# Mutational analysis of a minibinder against an HTH cro/C1-type domain-containing protein

Target sequence: MRNRLRELRTERGWTQEELGNKLGVSRYAVLALETDKHDPSLDLAYRLSSVFRLPLEQIFDNPYWQE

Starting minibinder, 86 residues: SEEERRARRRELRREFRSLEAFRAAKEKVVAELAKGPPDDYAILTSPLNMGEKEIEAGVEPEGEDDEESPLGMALGILADYALKNQ

In silico complex, binder last:
């Protein structure tokens, strides 16, 4: 799933490890998500929304919603 | 030093390109992931498994520090876990 995780993380000056600490996962989970190697669970997606203080659709592209 | 650590990481990444070494390291890392956050287990076992299949097929990483491909990411995971357990 296309996402803006790397951009949003770097805008805030966080390392992958720092974001992982905020999410309760390793930096490798963050790397895998940023490089689109694995989709997050719904729970993890909402934790990302909370950490970034953004609606989920501003973090992840919805490939089924094209306006 | 950071340079020595980086050089050791590259050595480990090269060592783990052997299928036998990769499989042994993967077994240890998967066991450690099972003890940690469930999201780490779910997310990281896939690139580890894909990396193993790529080695079996004779695929090579896109560079010495490649972490973007499945094999490159897998090698990085294995190397960092090996360094952590020193």
């Amino acid at each position: 799933m296309r996402n803006r995780l790397r951009e949003l993380r770097t805008e805030r000056g966080w390392t992958q490890e720092e974001l992982g600490n905020k999410l309760g996962v390793s930096r490798y989970a963050v790397l895998a998500l940023e490089t689109d190697k694995h989709d997050p669970s719904l729970d993890l997606a909402y934790r990302l929304s909370s950490v970034f203080r953004l609606p989920l659709e501003q973090i992840f592209d919805n490939p089924y919603w094209q306006e | 030093s950071e340079e020595e650590r980086r050089a050791r990481r590259r050595e480990l990444r090269r060592e783990f390109r052997s299928l036998e070494a990769f499989r042994a390291a993967k077994e240890k890392v998967v066991a450690e992931l099972a003890k940690g956050p469930p999201d780490d287990y779910a997310i990281l076992t896939s690139p580890l498994n894909m990396g193993e299949k790529e080695i079996e097929a004779g695929v090579e990483p896109e560079g010495e520090d490649d972490e973007e491909s499945p094999l490159g990411m897998a090698l990085g995971i294995l190397a960092d876990y090996a360094l952590k357990n020193q």

The site on this helix-turn-helix protein comprised a largely hydrophobic patch (V25, Y28, A29, L31, A32 and L33) bordered by S26, H38 and the basic residues R6, R27, K37 and R47. The binder met it mainly through helices 3 and 4 and the loop between them. All structures and changes in binding described here were computed, not measured.

## Step 1: P37→S and I43→L

Binder loop residue P37 grazed target G24, while I43 in helix 3 lay against target A29, L33 and H38. The predicted effect of P37→S with I43→L on affinity was beneficial, and both were kept. S37 brushed target G24 and V25, and L43 retained A29 and L33. Binder R9 gained a hydrogen bond to target Y28, and binder L44 reached target A29. Helix 3 may have seated better, though neither mutation can be credited alone.

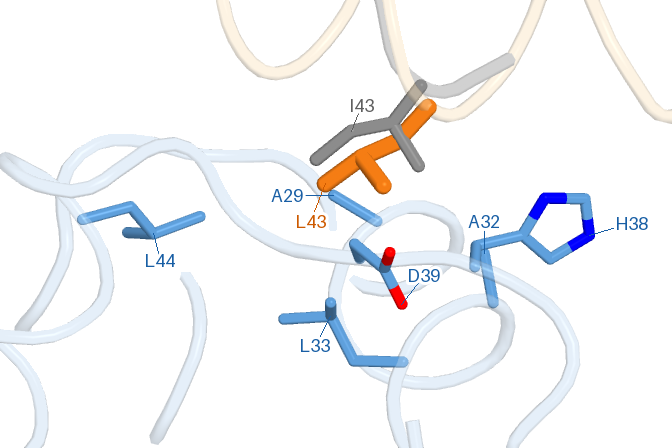
I43→L beside target A29, A32, L33, H38, D39 and L44, with the old side chain gray, the new one orange and target residues blue. Throughout, dashed lines are the polar contacts of just the one model drawn; a bond that most other predictions lack is treated as absent in the text.

## Step 2: L43→Y and M73→F

Binder L43 touched target A29 and L33, and M73 in helix 4 touched target L31 and A32. With L43→Y and M73→F, predicted affinity fell sharply. The binder could no longer be placed reliably, so crowding by the two rings is only a conjecture.

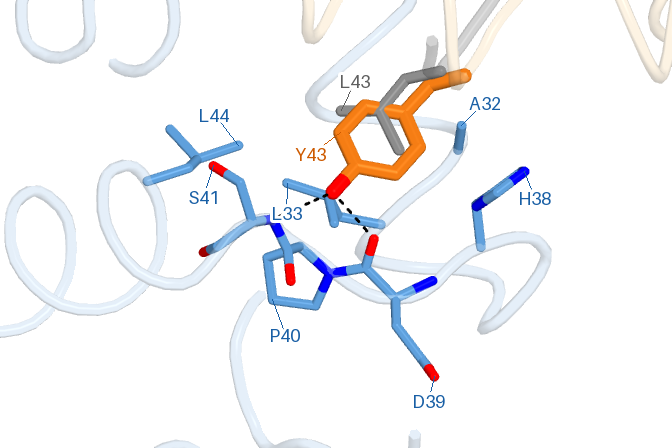
L43→Y amid target A32, L33, H38, D39, P40, S41 and L44.

## Step 3: D39→S and E67→R

Binder D39 in helix 3 touched target V25 and L44, hydrogen-bonded to S41 and paired with R47; loop residue E67 paired with target R27. Applied to the best design so far, D39→S and E67→R were predicted to disfavor binding strongly. No dependable complex emerged, plausibly because two salt-bridging acids had been removed at once.

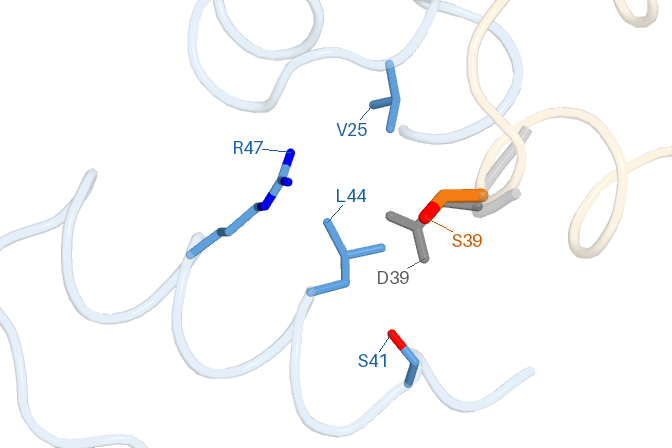
D39→S near target V25, S41, L44 and R47.

## Step 4: P70→D

Binder P70, in helix 4, only skimmed target K37. Modelled with the target, the P70→D variant appeared to be a stronger binder and was carried forward. D70 rested against K37 and formed a salt bridge with it, the likely source of the gain. Binder L43 also reached target A32 and H38, and E67 hydrogen-bonded to target Y28.

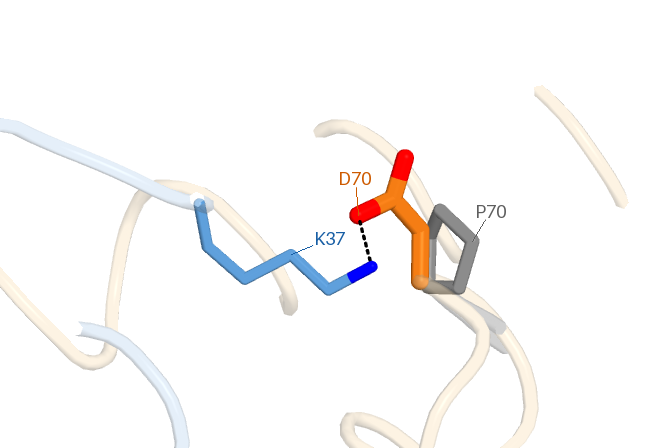
P70→D beside target K37.

## Step 5: P47→A and G76→A

Binder P47 in helix 3 had no persistent target contact, while G76 in helix 4 hydrogen-bonded through its backbone to target Y28. The computed effect of P47→A with G76→A was beneficial, and both were retained. A76 lay against Y28, and A47 grazed target H38. Binder S46 gained a hydrogen bond to H38 and M50 met target K37 and H38, although the contacts L43 and E67 had just acquired were lost. Alanine suits helices better than proline or glycine, so either mutation may have helped.

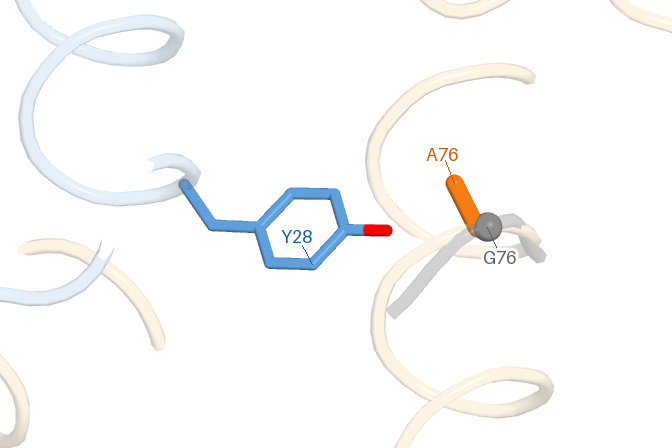
G76→A beside target Y28.

## Step 6: I77→E

Binder I77, in helix 4, rested on target Y28. When I77→E was introduced, predicted affinity dropped steeply. Glutamate still touched Y28, which suggests that the cost lay in placing a charge where a hydrophobic group had covered the ring.

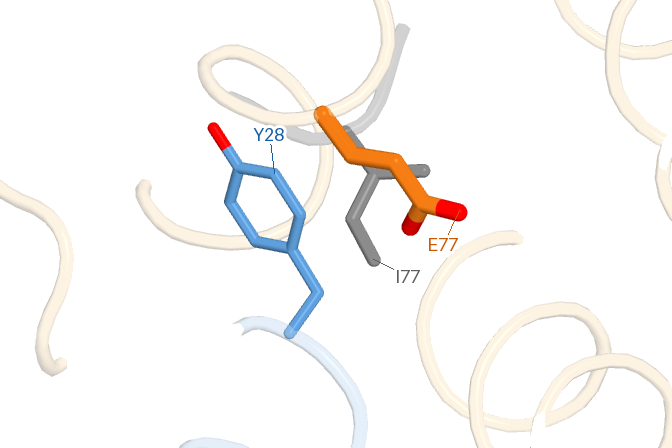
I77→E beside target Y28.

## Step 7: D40→T and I77→A

Binder D40 in helix 3 touched target V25 and hydrogen-bonded to both the backbone and side chain of S26; I77 touched target Y28. Together, D40→T and I77→A were expected to disfavor binding heavily. T40 lost V25 and the side-chain bond, while A77 still met Y28. Binder L44 lost target A29, and M50 lost target K37 and H38. Weaker polar anchoring and a smaller hydrophobic surface could both have contributed.

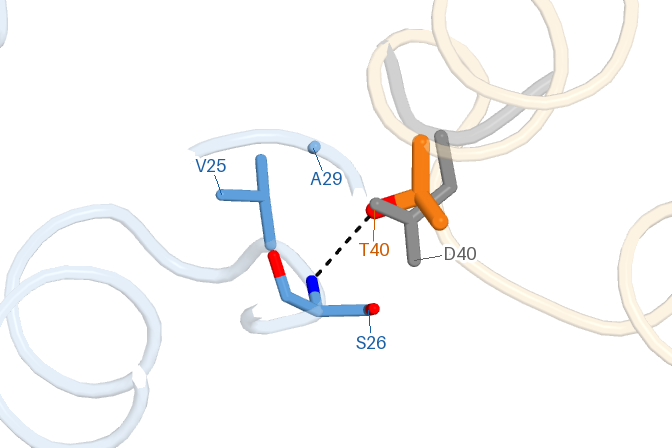
D40→T near target V25, S26 and A29.

## Step 8: A76→L and I77→L

Binder A76 and I77 both contacted target Y28. The variant carrying A76→L and I77→L was modelled as a weaker binder. Both leucines reached Y28, but binder L44 lost target A29 and M50 lost target K37, even as L43 gained target H38. Altered bulk around the ring may have shifted the binder.

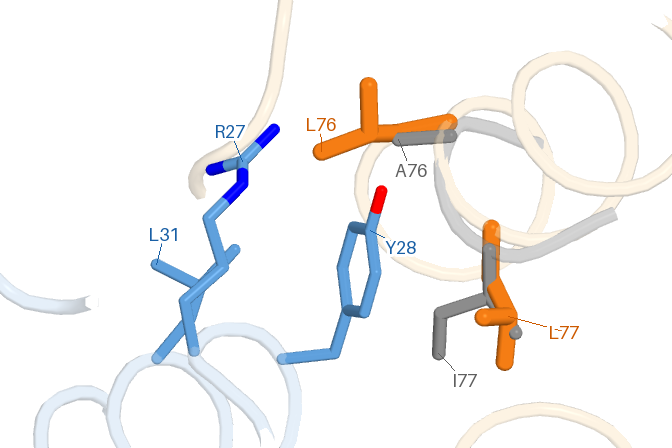
A76→L and I77→L near target R27, Y28 and L31.

## Step 9: D39→E and L43→F

Binder D39 engaged target V25, S41, L44 and R47, and binder L43 met target A29 and L33. The predicted effect of D39→E with L43→F was detrimental. E39 kept the R47 salt bridge but lost target S41 and L44. F43 added target H38 and L44, while binder M50 lost its contacts. The larger side chains perhaps displaced their neighbors.

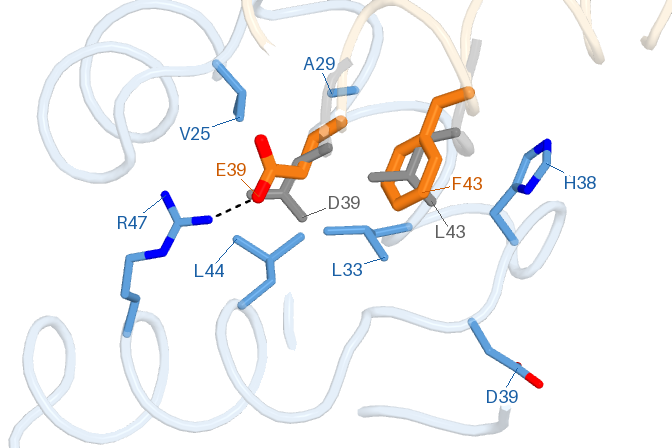
L43→F and D39→E amid target V25, A29, L33, H38, D39, L44 and R47.

## Step 10: E68→G

Binder loop residue E68 formed a salt bridge with target R6. With E68→G, computed affinity held about steady, and the mutation was not adopted. Glycine made no lasting contact, implying that this bridge contributed little, as is common for solvent-exposed ion pairs.

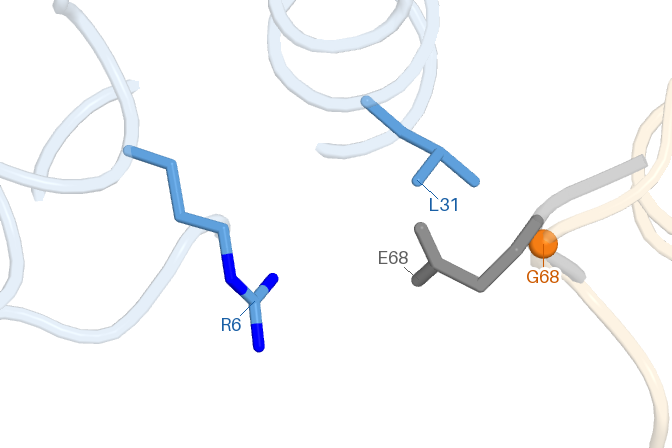
E68→G near target R6 and L31.

## Step 11: L43→Y and D70→W

Binder L43 sat against target A29 and L33, and D70 paired with target K37. Applied to the best design so far, L43→Y and D70→W were predicted to disfavor binding. Y43 added contacts with target H38 and L44 and hydrogen bonds to the backbone of target D39 and S41, but binder D39 lost its own bond to S41. W70 touched K37 without a salt bridge. The new contacts apparently did not repay these losses.

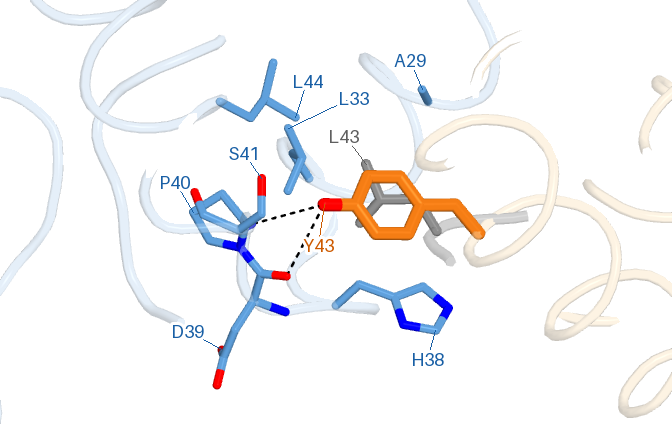
L43→Y amid target A29, L33, H38, D39, P40, S41 and L44.

## Step 12: E67→R

Binder E67 formed a salt bridge with target R27. In the modelled complex, the E67→R variant seemed a weaker binder. R67 placed a positive charge near R27, probably turning attraction into repulsion.

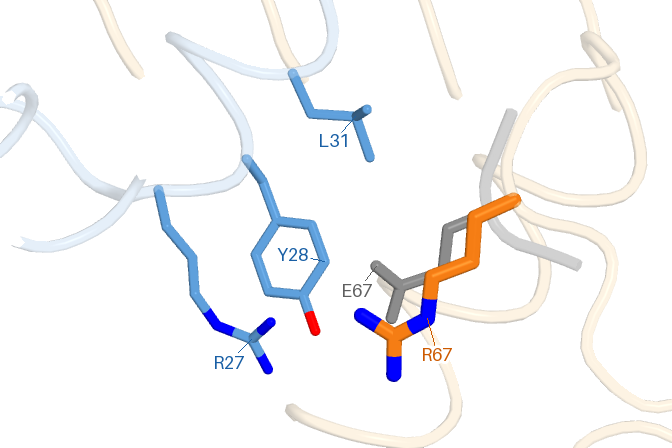
E67→R near target R27, Y28 and L31.

## Step 13: L43→F and A76→E

Binder L43 contacted target A29 and L33, and A76 contacted target Y28. The expected effect of L43→F with A76→E was severely detrimental. F43 spread onto target A32, H38, D39, P40 and L44, E76 remained against Y28, and binder S46 lost its hydrogen bond to H38. Crowding by phenylalanine, a charge against Y28, or both may have been responsible.

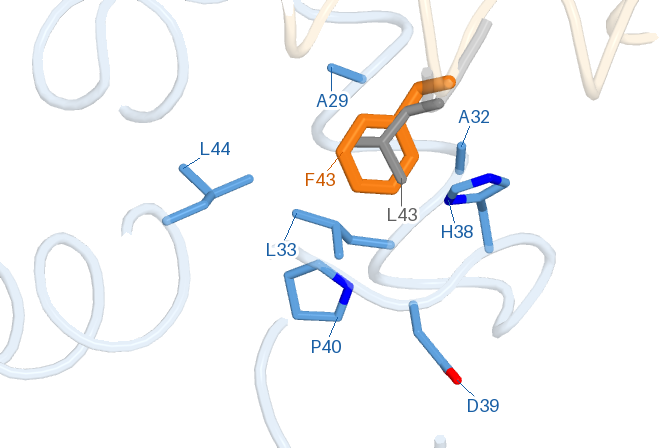
L43→F amid target A29, A32, L33, H38, D39, P40 and L44.

## Step 14: R9→L

Binder R9, in helix 1, hydrogen-bonded to target Y28 but lay near the positive charge of target R27. After R9→L, predicted affinity was essentially unchanged, and arginine was retained. L9 had no stable target contact, and binder A76 lost touch with Y28. Relief of repulsion may have offset these losses.

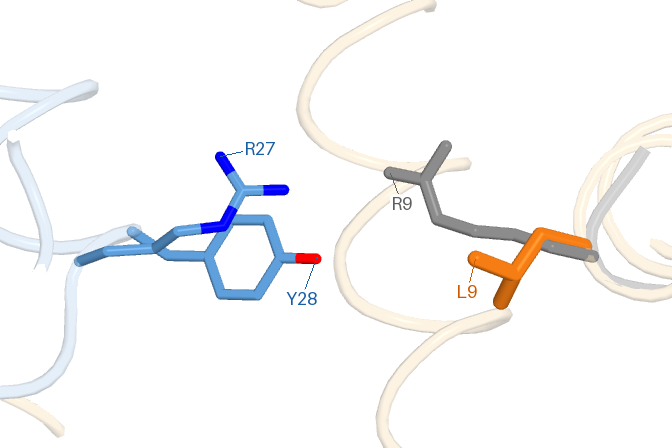
R9→L near target R27 and Y28.

## Step 15: A76→D

The methyl group of binder A76 lay against target Y28. Introduced alone, A76→D was computed to disfavor binding. Aspartate kept the contact, so the contacts alone do not explain the result; a small nonpolar group probably suited the ring better.

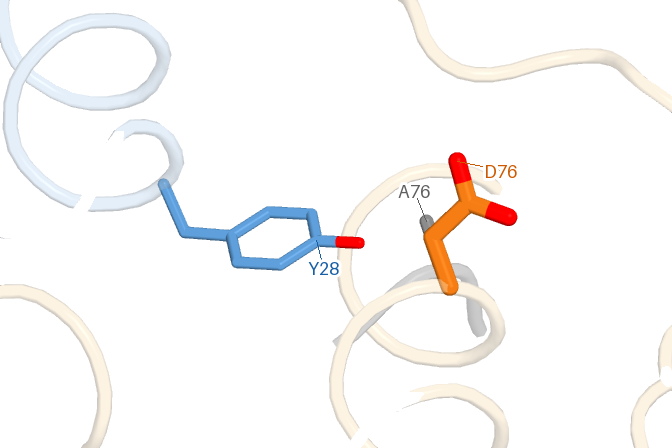
A76→D beside target Y28.

## Step 16: R9→F and E67→D

Binder R9 hydrogen-bonded to target Y28, and E67 paired with target R27. The variant combining R9→F and E67→D appeared, as modelled, to bind more weakly. F9 found no lasting contact, while D67 preserved the salt bridge. The shorter acid may have paired less well, but the two effects were not separated.

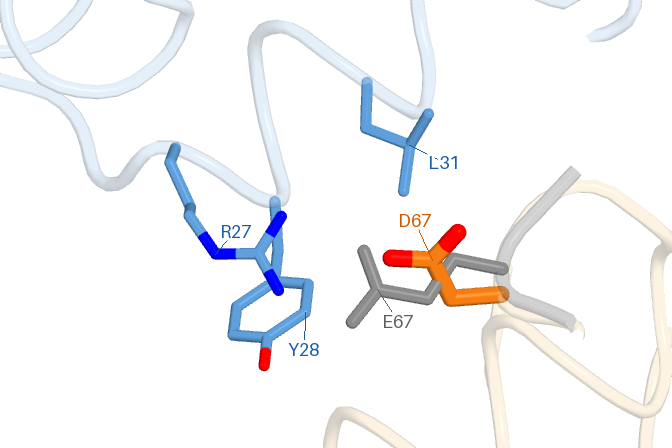
E67→D near target R27, Y28 and L31.

## The design carrying P37→S, I43→L, P47→A, P70→D and G76→A

The best design overall arose in step 5 and was predicted to bind far better than the starting minibinder.

Final sequence: SEEERRARRRELRREFRSLEAFRAAKEKVVAELAKGSPDDYALLTSALNMGEKEIEAGVEPEGEDDEESDLGMALAILADYALKNQ

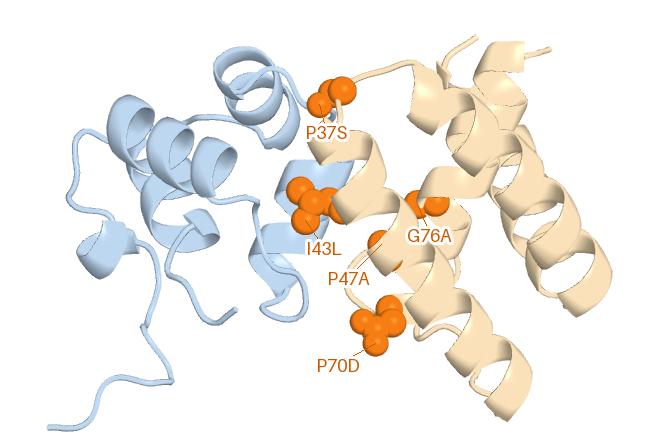
The final complex, with the target pale blue, the binder pale orange and side chains differing from the start as orange spheres.

The predictions favored a hydrophobic center of modest side chains: binder A76, I77 and L44 around target Y28, L43 against target A29 and L33, and M73 against target L31 and A32. Acids at binder positions 76 and 77 were unfavorable even singly, although binder D80, never varied, hydrogen-bonded to the same tyrosine. Aromatic residues at binder position 43 appeared only in poorer designs, even when they added contacts, but were never tested alone. Alanines replacing the helical P47 and G76 were favored as a pair.

Around this center, the predictions favored acids facing the target's basic and polar rim: binder D70 at target K37, E67 at target R27 and, on evidence from paired mutations only, D39 at target R47 and D40 at target S26. Binder R9 and E68 seemed dispensable. The changes to avoid were a positive charge in place of E67, acids in the nonpolar contacts with Y28 and, less certainly, extra bulk at the center.